# Editing a nanobody against a Eubacterium phage protein

The starting design is a 118-residue nanobody with no reliably predicted way of sitting on its target, a phage protein from Eubacterium (possibly a single domain of it). All structures and outcomes here are computed, not measured, and reflect how a structure prediction model rates each variant's interface.

Target: MAEQKIHDINKVKVDGVEVSISKARLEDIETIEAMSDMQAGDALAIIPLFRKLFGDDYTRIKTELKGDNETLSIEKMSEWFGAVLEELGAKN

Starting design: QVQLQESGGGLVQAGGSLRLSCAGSGRTSSIFIMAWFRQAPGKEREFVSSILQFGGHTVYRDSVKGRFTIARDNAANAVYLQMNSLKPEDTAVYYCAAFILRGFRYYWGQGTQVTVSS

A model of the two together, with the target as the first chain:
Amino acid sequence: MAEQKIHDINKVKVDGVEVSISKARLEDIETIEAMSDMQAGDALAIIPLFRKLFGDDYTRIKTELKGDNETLSIEKMSEWFGAVLEELGAKN
Amino acid sequence: QVQLQESGGGLVQAGGSLRLSCAGSGRTSSIFIMAWFRQAPGKEREFVSSILQFGGHTVYRDSVKGRFTIARDNAANAVYLQMNSLKPEDTAVYYCAAFILRGFRYYWGQGTQVTVSS
């Protein structure tokens, strides 16, 4: 398989919500710690993962995903995140 | 739905090596984490290693660091666990698992037996 170049910052837009995911944040030790906690069965460790991965965009992303609704569920945010990863080609 | 199939288990003497494989089929683009867990008789299933589908970052249980290596083949939708310097305490059924953000849960393979004789 041919090697593809990986950018330091990856931008995608899903359901009208744009996100930038940097390689540096993916490699951050606290991101990896949140992943390890999820792996140990603490599914709510996805919340610190979102905070680390999205940084200053986290509040904006939540607001935009929430839209006119009173609440934003973890399932909706997680499904949106899954679609973001699909657009980024994470399955490669 | 994601379907996972493990292979590569078997009987090996202490100090030996095995390479486990896990092939995924179905909607594999929704997988967030590919992981290996193991379960010895009478014990709880325990984490062994995982790899993040985006970026390829790996995590290992402390007791296998330096001996086991997880790797991904994106073209084949597969993940591997290279197990070196095997010890009798590594004897277990090894399960491939995929954490999928839709549904917020792990999906599991059927497991493959690894037996390490002293």
């Amino acid at each position: 398989m041919a090697e593809q170049k990986i950018h330091d910052i990856n931008k995608v837009k899903v359901d009208g919500v744009e996100v930038s995911i940097s390689k540096a944040r993916l490699e951050d030790i606290e991101t990896i710690e949140a992943m390890s906690d999820m792996q140990a069965g603490d599914a709510l460790a996805i919340i610190p993962l979102f905070r680390k991965l999205f940084g200053d965009d986290y509040t904006r992303i939540k607001t935009e995903l929430k839209g006119d609704n009173e609440t934003l569920s973890i399932e909706k945010m997680s499904e949106w995140f899954g679609a973001v990863l699909e657009e980024l080609g994470a399955k490669n | 739905q994601v379907q996972l199939q493990e292979s590569g288990g078997g009987l090996v003497q202490a100090g030996g090596s095995l390479r486990l494989s896990c092939a995924g089929s179905g909607r594999t683009s929704s997988i967030f984490i590919m992981a290996w867990f193991r379960q010895a008789p009478g014990k709880e299933r325990e984490f062994v290693s995982s790899i993040l589908q985006f970026g390829g970052h790996t995590v290992y249980r402390d007791s296998v660091k330096g001996r086991f290596t997880i790797a991904r083949d994106n073209a084949a939708n597969a993940v591997y666990l290279q197990m070196n310097s095997l010890k009798p305490e590594d004897t277990a059924v090894y399960y491939c698992a995929a954490f999928i953000l839709r549904g917020f849960r792990y999906y599991w393979g059927q497991g493959t037996q690894v037996t390490v004789s002293s």

Numbering is sequential along each chain, not by an antibody scheme. Each variant edits the best binder so far, the incumbent, and replaces it only by coming out ahead.

## S29L+F104Y

Problem: What do S29L in CDR1 and F104Y in CDR3 do to the starting design?

Solution: The variant comes out behind in the prediction. Neither design has a dependable placement, so contacts cannot explain why.

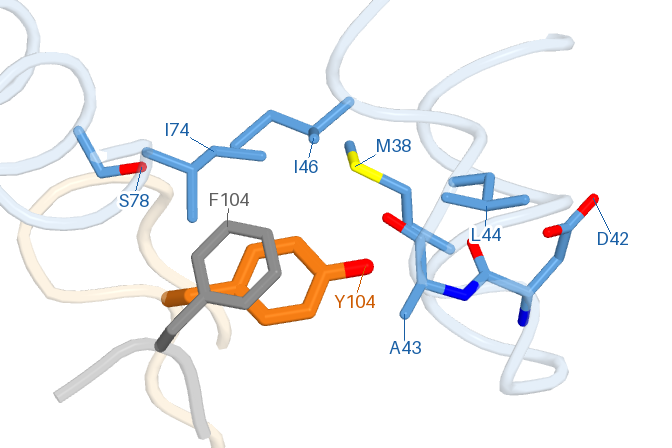
F104Y near target M38, A43 and I46, with the old side chain gray, the new one orange and target residues blue. Dashes in these pictures mark polar contacts in a single prediction; the text follows the consensus of the predictions, so the two can differ.

## S50K

Problem: How does S50K, a long, positively charged side chain in CDR2, fare?

Solution: It falls behind in the prediction. Placement remains uncertain, leaving no contacts to interpret.

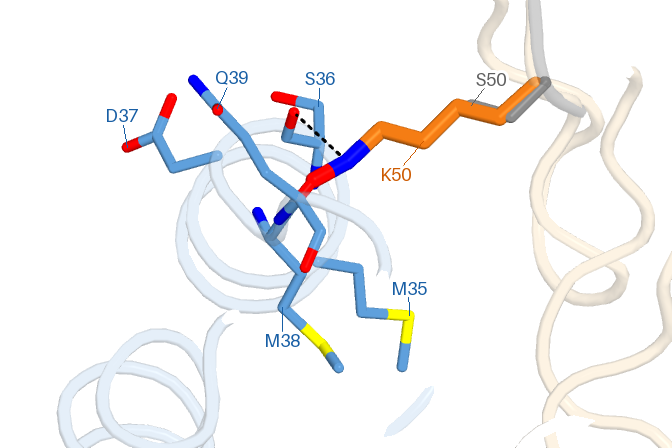
S50K near target M38 and Q39, with the old binder laid onto the new pose.

## S30G+I33F

Problem: What follows from S30G+I33F in CDR1?

Solution: The pair comes out ahead in the prediction and is kept. The binder now settles into place: G30's backbone hydrogen-bonds to target E86, and F33 rests against target M38 and Q39. Glycine's flexibility and the broad ring may both contribute.

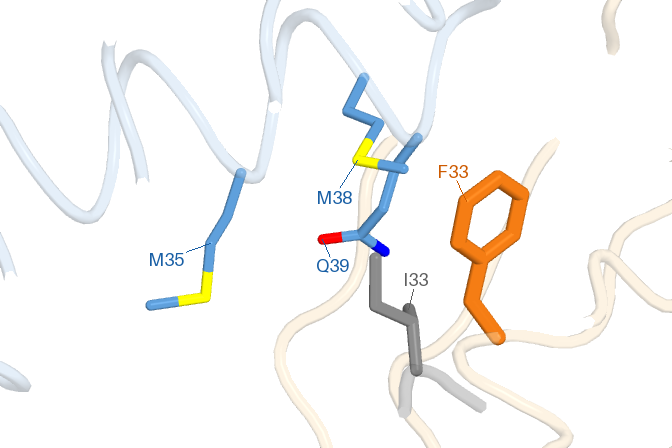
I33F with target M35, M38 and Q39.

## F104P

Problem: How does CDR3 respond to F104P?

Solution: The prediction puts it behind the incumbent. Proline keeps target I46 and I74 but exchanges A43 for S78. Although binder Y106 gains target G41, binder G30 and S50 lose hydrogen bonds and L52 leaves target Q39. Proline's constrained backbone may shift the wider fit.

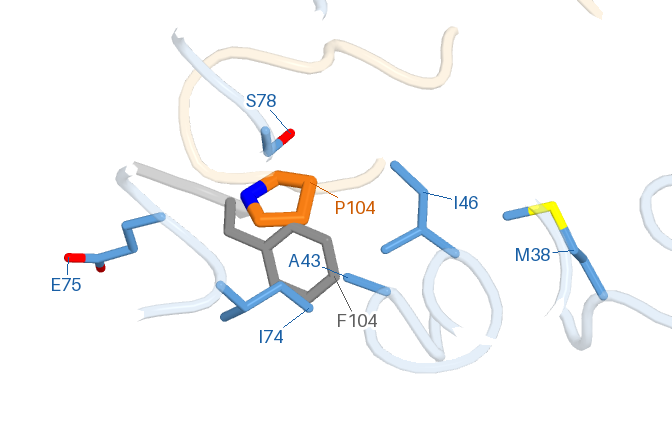
F104P with target A43, I46, I74 and S78.

## F33L

Problem: What happens when F33L replaces this CDR1 ring with a branched chain?

Solution: The variant lands far behind in the prediction. F33 lies against target M38 and Q39, whereas leucine leaves the binder without a clear placement. Hydrophobicity alone seems insufficient here.

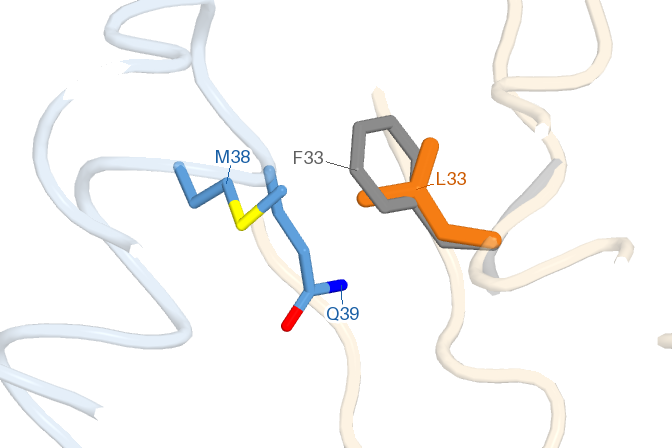
F33L near target M38 and Q39, with the variant laid onto the earlier pose.

## I51V+R102I

Problem: How do I51V in CDR2 and R102I in CDR3 fare together?

Solution: They come out far behind in the prediction, and placement becomes uncertain. Binder I51 only grazes target Q39, while R102 forms a salt bridge with target E79. Losing that charge pair is a plausible cause, though neither edit is tested alone.

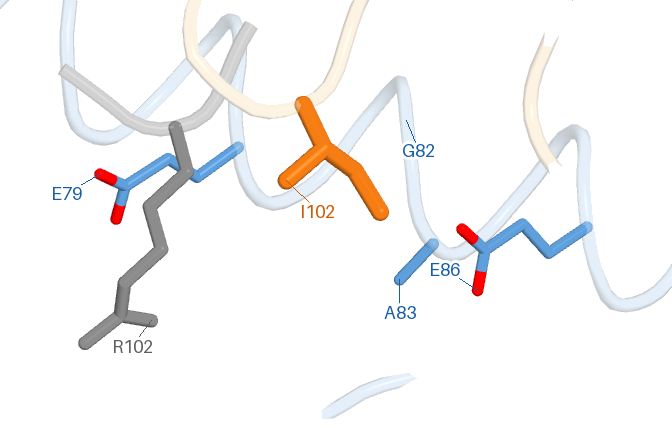
R102I with target E79, G82, A83 and E86.

## G55L

Problem: What comes of adding a side chain to CDR2 with G55L?

Solution: It moves ahead in the prediction and is carried forward. Glycine has no consistent partner, but leucine reaches target M35, probably burying more nonpolar surface.

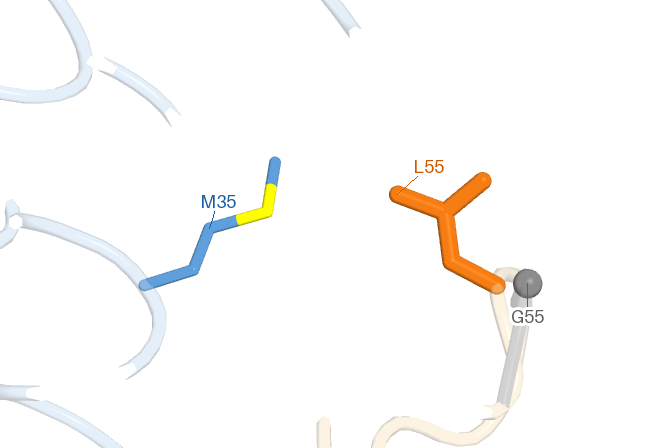
G55L with target M35.

## L52A

Problem: What does trimming a nearby CDR2 side chain with L52A do?

Solution: This variant comes out ahead in the prediction, becoming the incumbent. Leucine presses against target M35 and Q39, which alanine merely brushes. Binder F32 now meets target M35, while binder L55 loses it. Less bulk may let the loops settle more favorably.

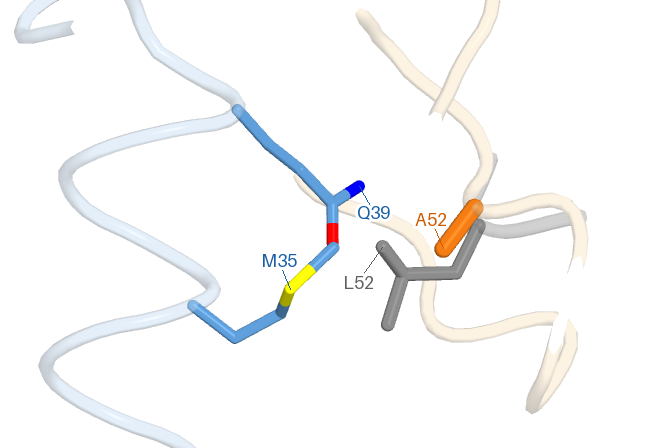
L52A with target M35 and Q39.

## F54L+F104Y

Problem: Where do F54L in CDR2 and F104Y in CDR3 leave the design?

Solution: It ends up far behind in the prediction. L54 retains target L26 and L85 but loses L88. Y104 gains target M38 and a hydrogen bond to A43's backbone, but loses E75. Binder F32, S50 and F99 also lose packing, and either edit could be responsible.

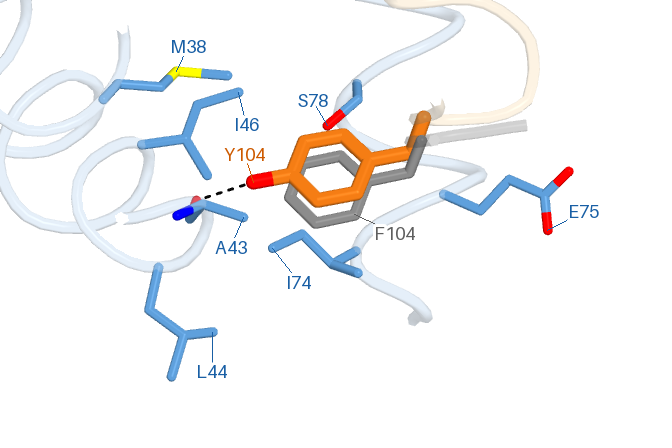
F104Y with target M38, A43, I46 and E75.

## F32L+S50N

Problem: What is the effect of F32L in CDR1 with S50N in CDR2?

Solution: The prediction places the pair far behind, with no settled pose. In the incumbent, F32 nestles among target M35, M38, L49, F81 and L85, and S50 hydrogen-bonds to target Q39. Leucine may underfill that hydrophobic patch, or asparagine may crowd the glutamine.

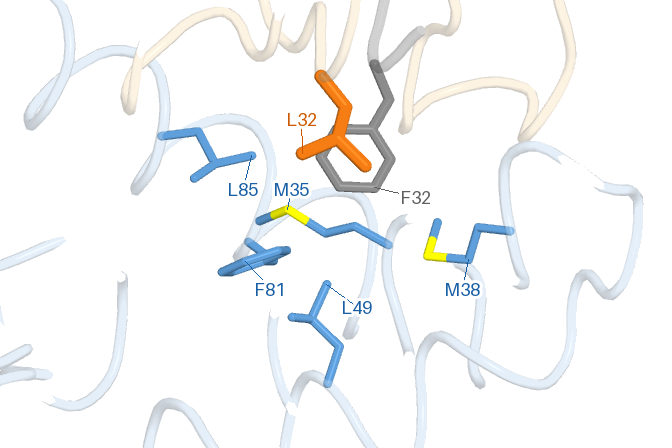
F32L with target M35, M38, L49, F81 and L85.

## I51W+H57I

Problem: How does CDR2 take to I51W+H57I?

Solution: The variant pulls ahead in the prediction, and both edits stay. W51, like isoleucine, only skims target Q39. I57 gives up histidine's hydrogen bond to target S36 and lies against I32, M35 and Q39, keeping its backbone bond to Q39. Binder A52 closes on target Q39, and binder F54 gains target M35 and L49 while losing L88. Binder F32 loses target L49. A better hydrophobic match at 57 is plausible, but the credit belongs to the pair.

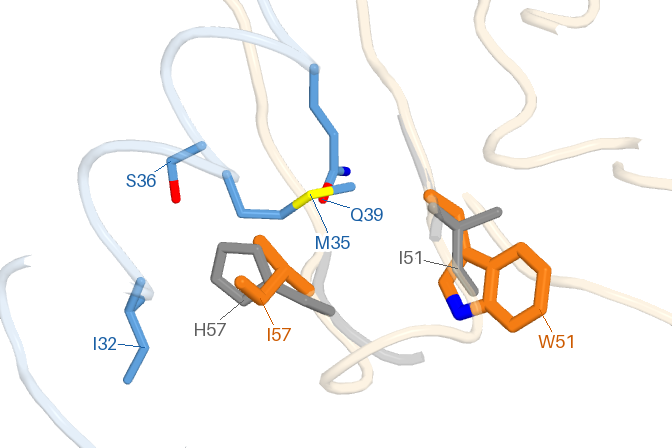
I51W+H57I with target I32, M35, S36 and Q39.

## Y106N

Problem: What happens with Y106N, a smaller polar residue in CDR3?

Solution: It drops far behind in the prediction, and placement becomes unreliable. Y106 makes only glancing contact with target M38 and G41, which does not explain so large an effect.

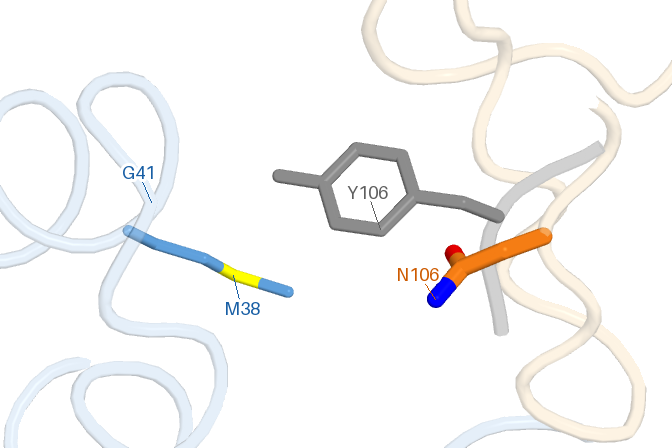
Y106N near target M38 and G41, with the variant laid onto the earlier pose.

## F104Y

Problem: How does F104Y in CDR3 fare on its own?

Solution: It comes out behind in the prediction. Tyrosine keeps phenylalanine's partners, adds target M38 and S78, and hydrogen-bonds to the backbone of target A43. However, binder F99 loses its contact with that alanine. Accommodating the hydroxyl may cost more than its bond returns.

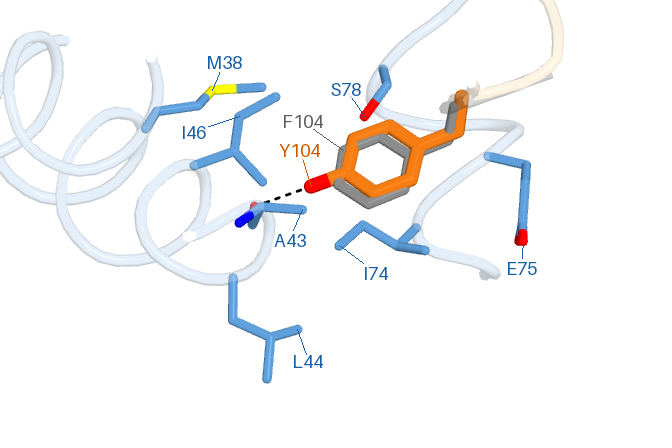
F104Y with target M38, A43, I74 and S78.

## S50Y+A52S

Problem: What does S50Y+A52S do in CDR2?

Solution: The variant trails far behind in the prediction and lacks a trustworthy pose. S50 and A52 both fit against target Q39, with S50 supplying hydrogen bonds. Tyrosine may be too bulky there, although the added polarity at 52 could also matter.

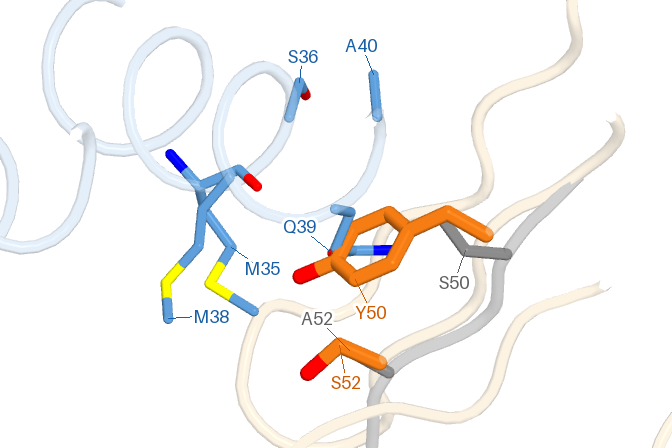
S50Y+A52S near target M35, Q39 and A40, with the variant laid onto the earlier pose.

## I57L

Problem: What changes when I57L moves a side-chain branch in CDR2?

Solution: It comes out about level in the prediction, so I57 stays. Leucine loses packing against target Q39 but keeps the backbone bond to it and still covers target I32 and M35. The exact branching appears unimportant.

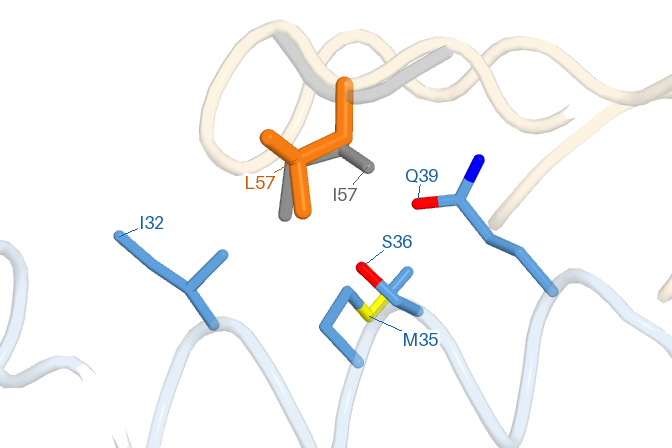
I57L with target I32, M35, S36 and Q39.

## F33N+F54Y

Problem: How do F33N in CDR1 and F54Y in CDR2 compare with the incumbent?

Solution: Together they fall far behind in the prediction, with no firm placement. F33 covers target M38 and Q39, while F54 sits among target L26, M35, L49, L53, F81 and L85. Removing the first ring or burying a hydroxyl on the second could each be costly.

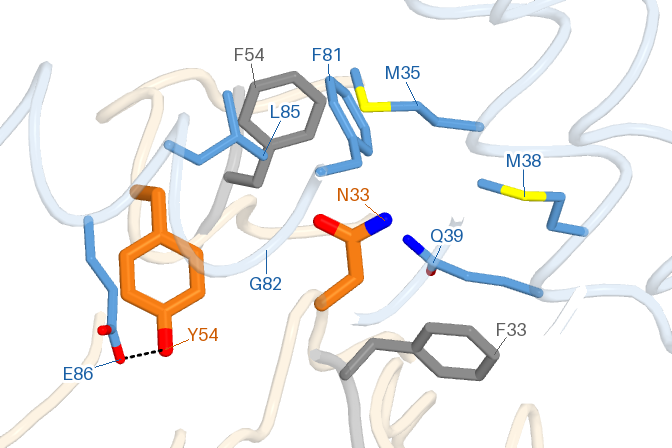
F33N+F54Y with target M35, M38, Q39, F81 and L85.

## I57K+G103D

Problem: What results from adding charges with I57K in CDR2 and G103D in CDR3?

Solution: The prediction puts this variant behind. K57 keeps target I32 and Q39, including the backbone bond, but loses M35. D103, like glycine, scarcely reaches target E75. Lost packing or repulsion between the two acids may be responsible.

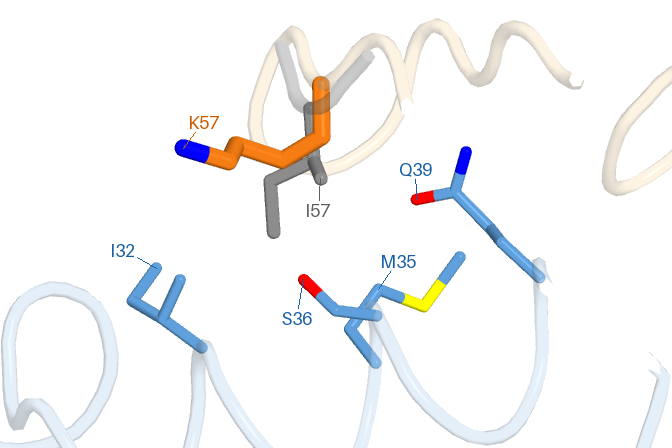
I57K with target I32, M35, S36 and Q39.

## The resulting design

The overall best carries S30G+I33F+I51W+L52A+G55L+H57I. It comes out far ahead of the start in the prediction, with a confidently modelled interface.

Final design: QVQLQESGGGLVQAGGSLRLSCAGSGRTSGIFFMAWFRQAPGKEREFVSSWAQFLGITVYRDSVKGRFTIARDNAANAVYLQMNSLKPEDTAVYYCAAFILRGFRYYWGQGTQVTVSS

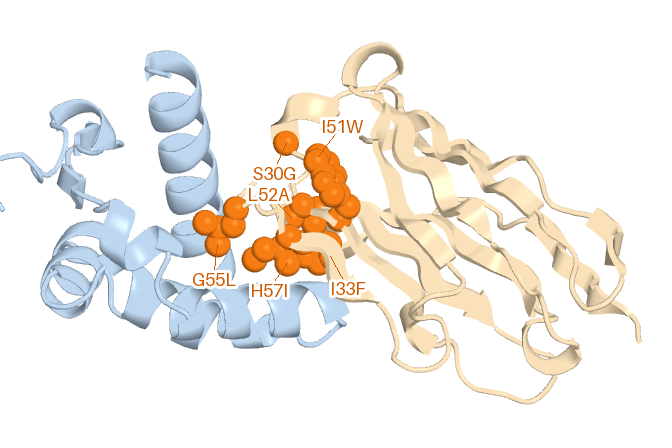
The whole complex, with the target pale blue, the binder pale orange and side chains that differ from the start as orange spheres.

## What this target wants

The predictions favor hydrophobic side chains against the target's helices. Binder F32 and F54 cover the patch around target M35, F81 and L85, with binder L55 alongside. Binder F33 lies on target M38 and Q39, and binder F104 on target A43, I46 and I74. At binder position 57, isoleucine or leucine suits target I32 and M35.

Target Q39 is the polar focus, hydrogen-bonded by binder S50 and the backbone of I57, with a small alanine favored nearby at 52. Binder R102 offers a positive charge to target E79.

The predictions disfavor leucine at binder position 33, proline or tyrosine at 104, lysine at 50 and asparagine at 106. Paired edits also suggest, less certainly, avoiding other larger residues at 50, replacement of F32, F54 or R102, and charges at 57 and 103.